The binder covers a patch of its target, a DUF1330 domain-containing protein from Burkholderia anthina, made up of a helical face and the strand and loop residues beside it. The patch mixes charged side chains, many of them arginines, with nonpolar ones. The binder is a helical minibinder of 86 residues.

Target sequence: MSAYVIAIRECTKSQPDLERYWANVRKSFDGRSCKIVARHGSVEAVEGAQPESVIILEFPTMEEAQDWYRSPLYQEVLQYRLAGATYRVLIAEGLEIPIQGATLP

Starting binder sequence: MSLREIAEQLLEEFVPMAKKFAEEEMSYEEEENLIKEKAKELGVDEEKMLDIYYAAHMYLADISAGEATEEMKEEVIQEHVKELNQ

Predicted complex (target, then binder):
């Protein structure tokens, strides 16, 4: 079963800390299968509050998404994101992954 | 051009690029493609070019925080020279 990490940025608190997060977060994906499904696209809140941005990542399994989030490297980088903005982050179970699912290079 | 001159130009190019990415004016795919094209242009390994770019992105954060110094800038340039020299 695929899994989706849905990261909703609600309010930026520190732009420099977000920049530090973006500069370091890529290394947390090294050796992992992950596809960026949405990032830096338009977002319309059709109900509820308008967020600043939405990022959606696809992992091959729930376990792989959870392992990434809980990895020592990601948890270290996460401190920049927590200082940088308020987020709502979810890991949601998806459907069966098609045979030709994409991964990060 | 000397390696130092190339490193200086990379920093001058990559800081504004990182700023566009941070302000969501550049997609992840656009960022990756630009880095790959620069690596090809200079004949530099893509992983090393990514490391060069990420050092510039960290320097952008120092600028944004009002903490950037000439010493920090020189350190980034020296790291770029090291990466370019393999």
């Amino acid at each position: 079963m695929s899994a989706y990490v849905i990261a909703i940025r609600e309010c930026t608190k520190s732009q420099p800390d977000l920049e530090r997060y973006w500069a370091n977060v890529r290394k947390s994906f090294d050796g992992r299968s992950c596809k960026i499904v949405a990032r830096h696209g338009s977002v319309e809140a059709v109900e509820g509050a308008q967020p600043e941005s939405v990022i959606i990542l696809e992992f091959p399994t729930m376990e792989e998404a959870q392992d990434w989030y809980r990895s020592p490297l990601y948890q270290e980088v996460l401190q920049y994101r927590l200082a940088g903005a308020t987020y709502r982050v979810l890991i949601a179970e998806g459907l069966e992954i098609p045979i030709q699912g994409a991964t990060l290079p | 051009m000397s390696l130092r001159e190339i490193a200086e130009q990379l920093l001058e190019e990559f800081v504004p690029m990182a700023k566009k990415f941070a302000e969501e004016e550049m997609s992840y795919e656009e960022e990756e493609n630009l880095i790959k094209e620069k690596a090809k242009e200079l004949g530099v390994d893509e992983e090393k070019m990514l490391d060069i770019y990420y050092a510039a992105h960290m320097y952008l954060a120092d600028i944004s925080a009002g903490e950037a110094t000439e010493e920090m800038k020189e350190e980034v340039i020296q790291e770029h020279v090291k990466e370019l020299n393999q």

Every structure and outcome here is a model's prediction, and none has been checked by experiment.

## Trial 1: Y54I

Consider Y54I, in the binder's third helix. Does it raise, lower or preserve predicted binding? It raises it.

The tyrosine lies against the target's R26 and hydrogen-bonds to it. Isoleucine gives that up and settles against the target's A23 and K27. A compact nonpolar side chain probably suits the alanine's methyl group and the lysine's carbon stem better. The mutation is kept.

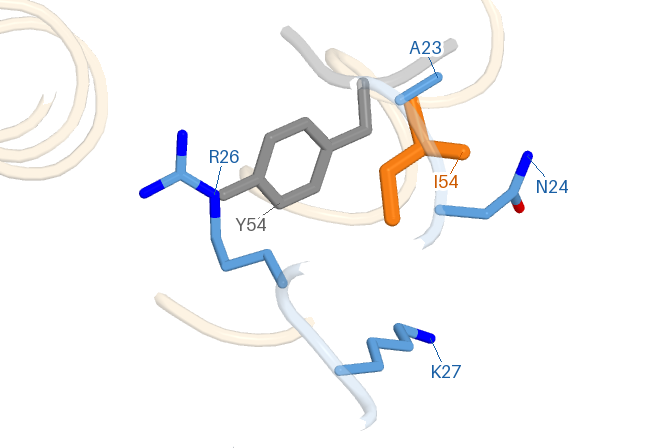
Y54I, with the old side chain in gray, the new one in orange and the target's A23, N24, R26 and K27 in blue. Throughout, dashed lines are the polar contacts of just the one model drawn; the discussion ignores those that don't recur across predictions.

## Trial 2: A61V

Would A61V, further along that helix, make the binder better? Probably not; it looks far worse.

Alanine rests on the target's P16 and R20, and valine adds E19. Elsewhere, though, the binder's F21 and A22 leave the target's W22, and its E24 loses a salt bridge to the target's R9. The extra bulk may tilt the binder out of position, so alanine stays.

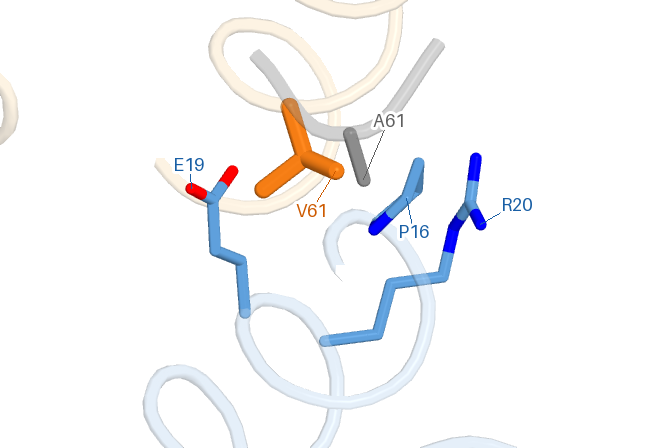
A61V beside the target's P16, E19 and R20.

## Trial 3: S27D, E32A, A61L

Is a variant with S27D, E32A and A61L going to bind the target worse? Yes, far worse, by prediction.

The model cannot place it with confidence. Beforehand, the binder's S27 only grazes the target's R39 and H40, and its E32 grazes R26, while A61 sits against P16 and R20. Crowding by leucine would fit the valine result, but the three effects cannot be separated. None is kept.

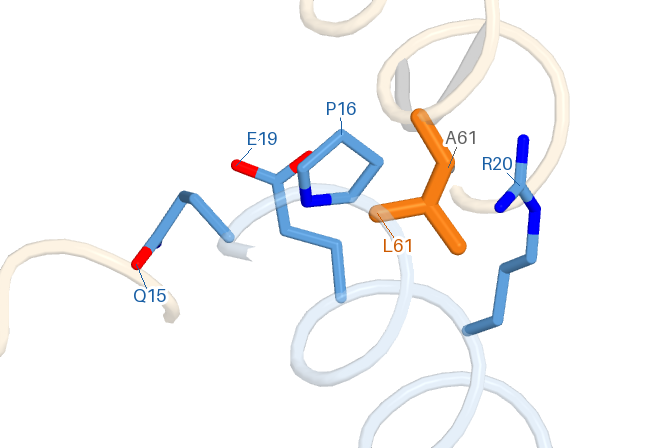
A61L, laid onto the earlier design's pose, near the target's Q15, P16, E19 and R20.

## Trial 4: D62E

If D62E were made in the third helix, would binding suffer? Yes, it is predicted to.

Both acids form a salt bridge with the target's R20, so the contacts do not explain the loss. Glutamate's longer, more flexible chain may cost more to hold still. Aspartate stays.

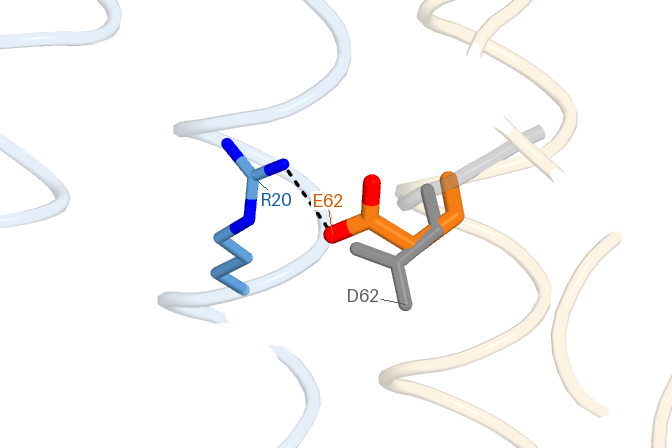
D62E beside the target's R20.

## Trial 5: L60K

Is predicted binding increased, decreased or unchanged by L60K, also in the third helix? It is increased.

Leucine touches the target's E19 but offers nothing to its negative charge. Lysine forms a salt bridge with it, the likely source of the gain. K60 joins I54 in the best design so far.

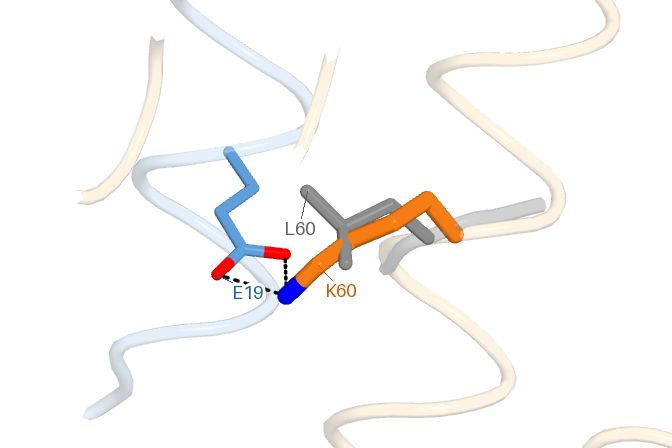
L60K beside the target's E19.

## Trial 6: L50M, H57F, S64T

Consider L50M, H57F and S64T, spread along the third helix. Do they raise, lower or preserve predicted binding? They raise it.

Methionine retains leucine's contact with the target's R26 but not with K27. Phenylalanine gives up histidine's hydrogen bond to the backbone of the target's E19 and lies against E19, W22 and A23. Threonine keeps serine's hydrogen bond to E19 while adding packing against that residue and the target's Q15 and P16.

Fuller nonpolar contact may explain the gain, though no single mutation can be credited. All three are carried forward.

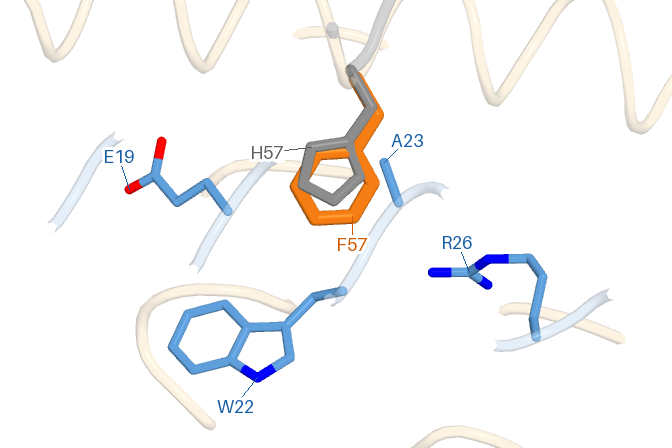
H57F among the target's E19, W22, A23 and R26.

## Trial 7: Y28N, M58T, T64R

Would Y28N, M58T and T64R make the binder better? Probably not; it looks far worse.

In the second helix, position 28 trades packing on the target's I36 for a hydrogen bond to R39. Position 58 likewise trades the target's R20 and A23 for a hydrogen bond to N24, and the new arginine forms a salt bridge with the target's E19. Despite some added packing elsewhere, the binder's F21 loses the target's R39, and F57 loses W22. The polar links apparently cannot replace the lost packing, and the set is dropped.

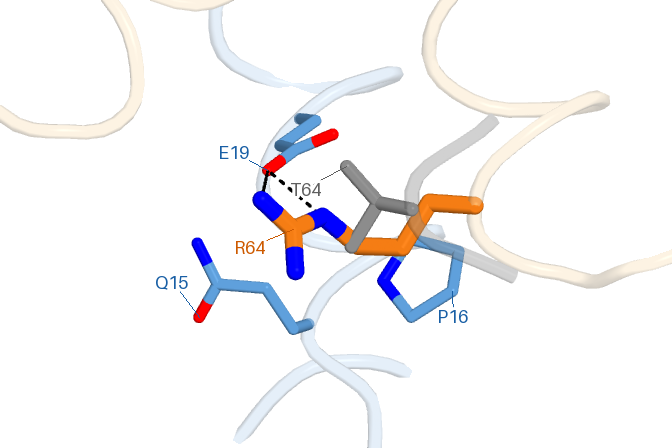
T64R beside the target's Q15, P16 and E19.

## Trial 8: E67D

Is the E67D variant, changed in the loop after the third helix, going to bind worse? No, the prediction is about equal.

Glutamate forms a salt bridge with the target's R20, whereas the shorter aspartate makes no lasting contact. That bridge seems dispensable, perhaps because the binder's D62 already pairs with R20. With nothing gained, E67 stays.

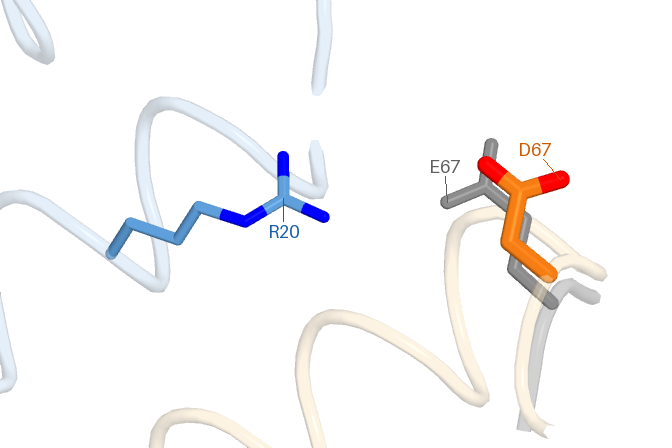
E67D near the target's R20.

## Trial 9: E24S, S27Y, T64F

If E24S, S27Y and T64F were made, would binding suffer? Yes, it is expected to suffer greatly.

In the loop after the binder's first helix, serine nearly lets go of the target's H40, while tyrosine newly reaches R39 and H40. Phenylalanine keeps the target's Q15 and P16 but loses threonine's hold on E19. The binder's E25 gains the target's R9 and W22, yet F21, F57 and A61 lose R39, W22 and R20 respectively. The new rings may shift the whole binder, and the variant is discarded.

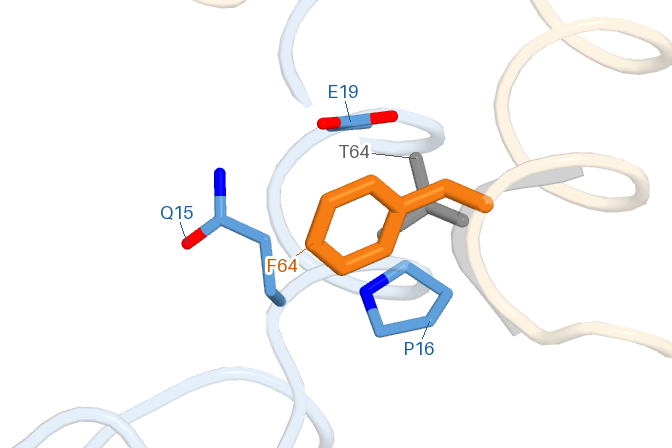
T64F beside the target's Q15, P16 and E19.

## Trial 10: E31N

Is predicted binding increased, decreased or unchanged by E31N, in the second helix? It is essentially unchanged.

A salt bridge to the target's R26 becomes a hydrogen bond, suggesting that a neutral polar partner serves this arginine about as well as an acid. The design keeps E31.

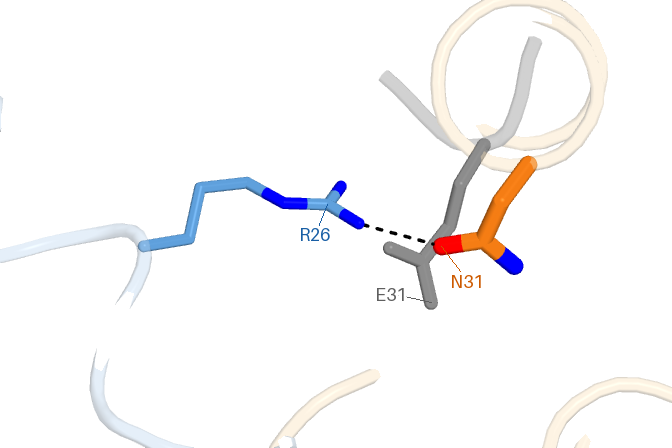
E31N beside the target's R26.

## Trial 11: A22N, E24N, S27E

Consider A22N, E24N and S27E, at the end of the first helix and in the next loop. Do they raise, lower or preserve predicted binding? They roughly preserve it.

The binder's N22 still touches the target's E19 and W22 and adds a hydrogen bond to E19. Its N24 adds one to the target's H40, which E27 only brushes. Elsewhere the binder's I54 gains packing, while M50, K60 and A61 lose some. Gains and losses may cancel, and the mutations are not adopted.

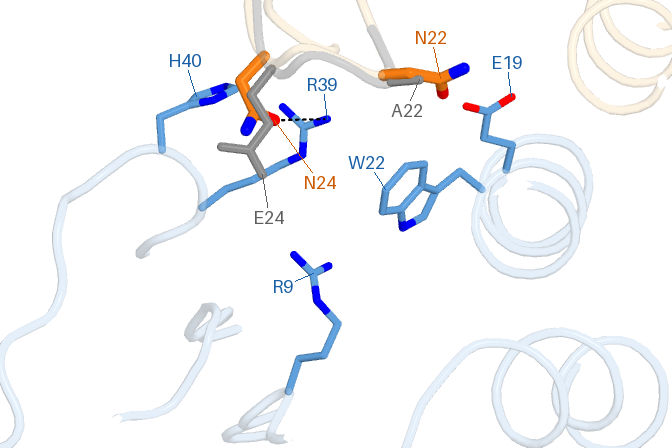
A22N and E24N near the target's R9, E19, W22, R39 and H40.

## Trial 12: E31N, M50P, K60R

Would E31N, M50P and K60R make the binder better? Probably not; it looks far worse.

No reliable binding position emerges. The original E31 and M50 meet the target's R26, and K60 pairs with its E19. Since E31N alone is tolerated and arginine keeps the positive charge, proline is the main suspect, as it breaks a helix's backbone hydrogen bonding. That remains an inference, and all three are dropped.

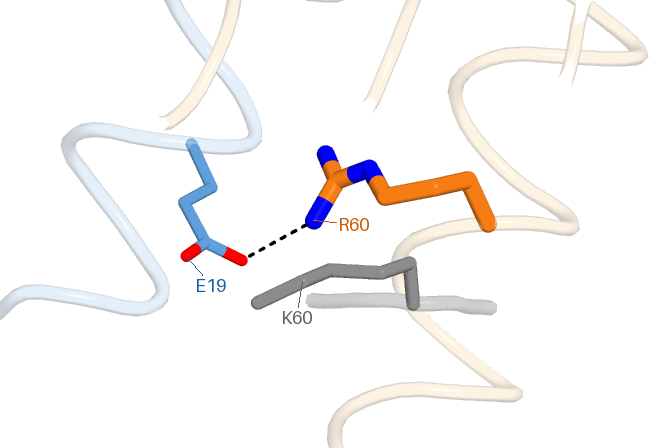
K60R near the target's E19.

## Trial 13: F57K

Is the F57K variant going to bind the target worse? Yes, the model predicts so.

The ring spans the target's E19, W22 and A23, but lysine touches only A23 and forms no salt bridge with E19. The binder's E31 also loses its bridge to the target's R26, and K60 and A61 lose some packing. This spot in the third helix appears to prefer a broad nonpolar face to a charge, so F57 stays.

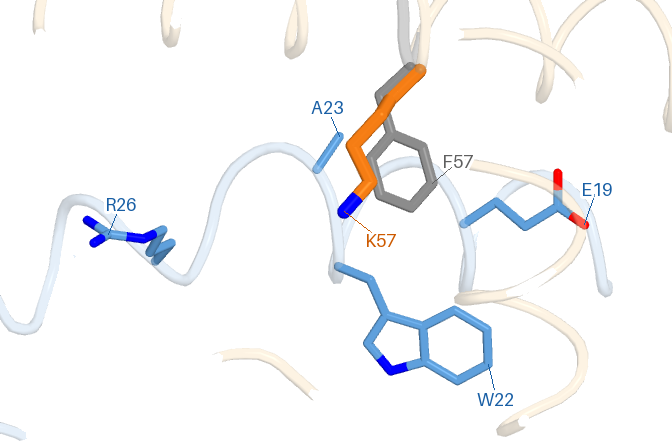
F57K among the target's E19, W22, A23 and R26.

## Trial 14: F21P, E24L, Y28I

If F21P, E24L and Y28I were made, would binding suffer? Yes, heavily, according to the prediction.

The binder's F21 lies against the target's W22 and R39, whereas proline reaches only H40. Leucine loses glutamate's contact with H40, and isoleucine keeps tyrosine's with the target's I36. The binder's A22 also leaves W22. Uncovering that tryptophan and straining the first helix are plausible causes, though neither is isolated. The set is rejected.

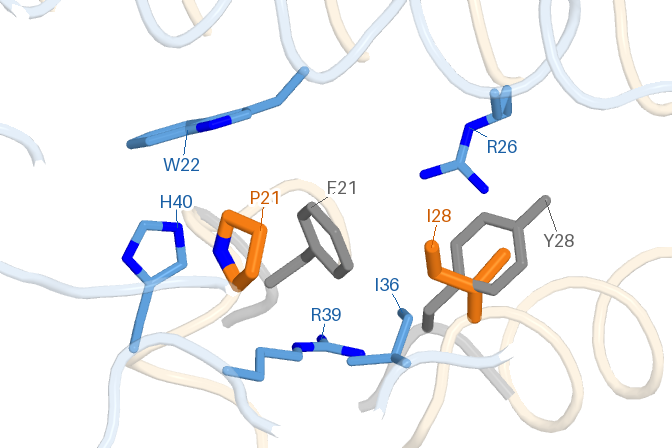
Y28I and F21P near the target's W22, R26, I36, R39 and H40.

## Trial 15: Y28W, E31Y, F57I

Is predicted binding increased, decreased or unchanged by Y28W, E31Y and F57I? It is sharply decreased.

The variant has no dependable placement to inspect. It puts larger side chains opposite the target's I36 and R26 and removes the ring that meets its W22. Crowding or lost packing could be responsible, and the best design so far stands.

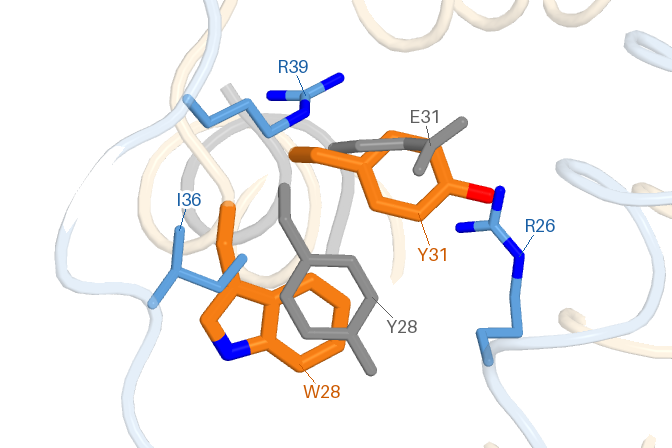
Y28W and E31Y, laid onto the earlier design's pose, near the target's R26, I36 and R39.

## Trial 16: F21Y, A61L, E67V

Consider F21Y, A61L and E67V. Do they raise, lower or preserve predicted binding? They lower it greatly.

The model is unsure where this binder sits. Tyrosine adds a hydroxyl to the ring facing the target's W22 and R39, and valine removes a seemingly dispensable bridge to its R20. Leucine again enlarges position 61, a likely problem given A61V, though the others may contribute. None is retained.

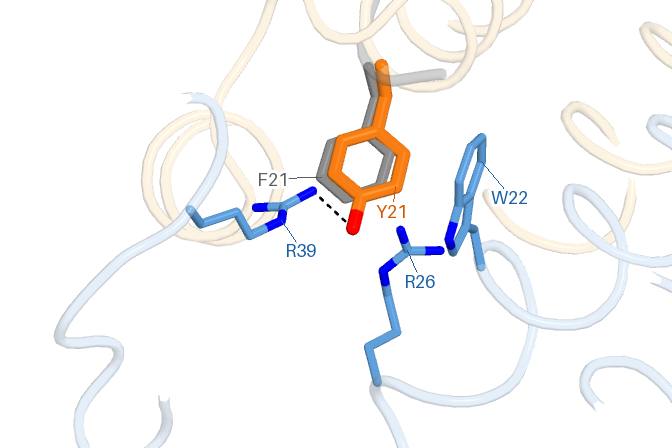
F21Y near the target's W22, R26 and R39.

## Trial 17: Y53D

Would Y53D, in the third helix, make the binder better? Probably not; it looks unchanged.

Tyrosine only skims the target's R26, and aspartate makes no persistent contact despite its complementary charge. The position seems peripheral, and Y53 stays.

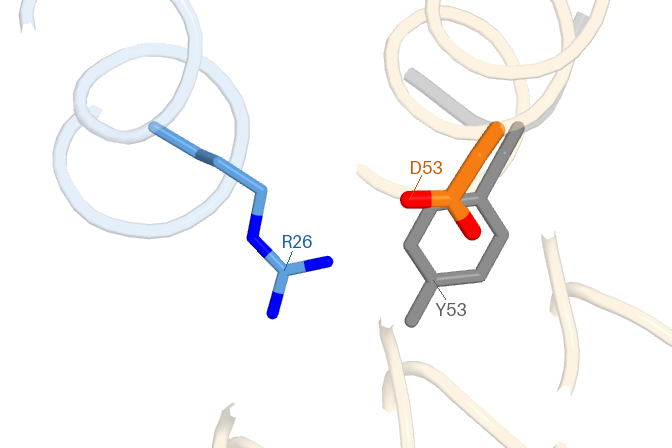
Y53D near the target's R26.

## Trial 18: Y28G, E31K, Y53W

Is a variant with Y28G, E31K and Y53W going to bind worse? Yes, it is predicted to be far worse.

No convincing complex is found. Glycine removes the side chain covering the target's I36 and may loosen the second helix. Lysine puts a positive charge opposite the target's R26, and tryptophan adds bulk nearby. Any of these could matter, and none is kept.

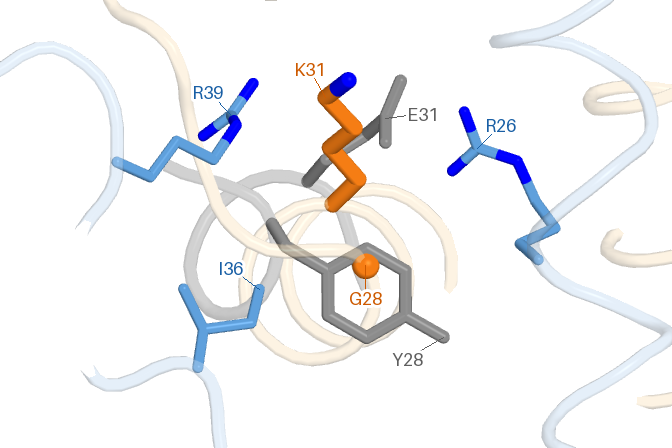
Y28G and E31K, laid onto the earlier design's pose, near the target's R26, I36 and R39.

## Trial 19: E31D, Y53V, F57Y

If E31D, Y53V and F57Y were made, would binding suffer? Yes, a large loss is predicted.

Again the binder cannot be positioned reliably. Aspartate shortens the acid facing the target's R26, valine is a poor helix former, and tyrosine adds a hydroxyl to the ring against the target's E19, W22 and A23. Positions 31 and 53 each tolerate a different mutation alone, which casts suspicion on F57Y without settling the matter. The variant is set aside.

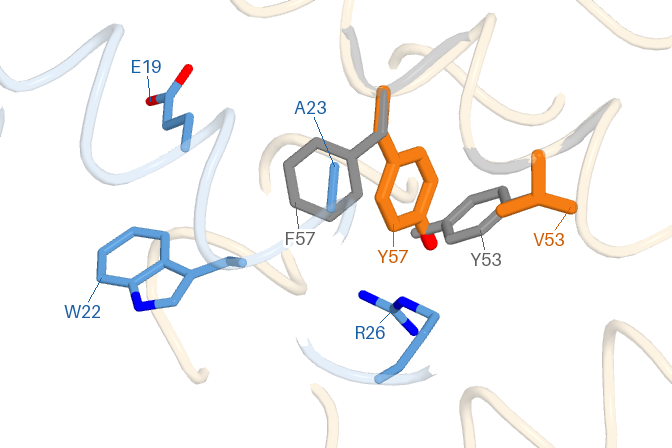
F57Y and Y53V, laid onto the earlier design's pose, near the target's E19, W22, A23 and R26.

## What this target wants

The best design overall comes from trial 6 and carries L50M, Y54I, H57F, L60K and S64T. It is predicted to bind far better than the starting design, with a confidently modelled interface.

Final binder sequence: MSLREIAEQLLEEFVPMAKKFAEEEMSYEEEENLIKEKAKELGVDEEKMMDIYIAAFMYKADITAGEATEEMKEEVIQEHVKELNQ

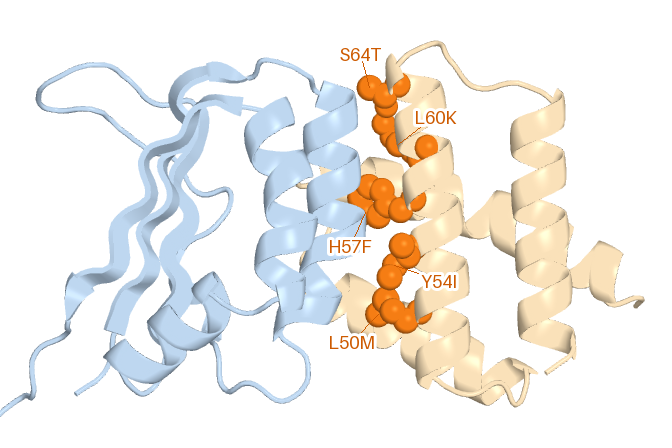
The final complex, with the target in pale blue, the binder in pale orange and the side chains that differ from the start as orange spheres.

The predictions favor a closely fitted third helix lying along the target's P16 to K27. On the binder, that means a compact nonpolar residue at 54 against the target's A23 and K27, phenylalanine at 57 against its W22 and A23, and a small alanine at 61 against its P16 and R20. The binder's F21, Y28 and M58 supply further packing, though they are only ever changed alongside other positions.

For the target's charges, the predictions favor lysine at binder position 60 opposite E19, with threonine at 64 hydrogen-bonding to the same residue, and aspartate over glutamate at 62 opposite R20. The binder's salt bridges from 31 and 67 appear less important, as does the side chain at 53.

The predictions discourage extra bulk at 61 and lysine at 57. Less certainly, because the evidence comes from combined mutations, they also argue against proline in the binder's helices, large side chains at 64, and trading nonpolar packing for polar links.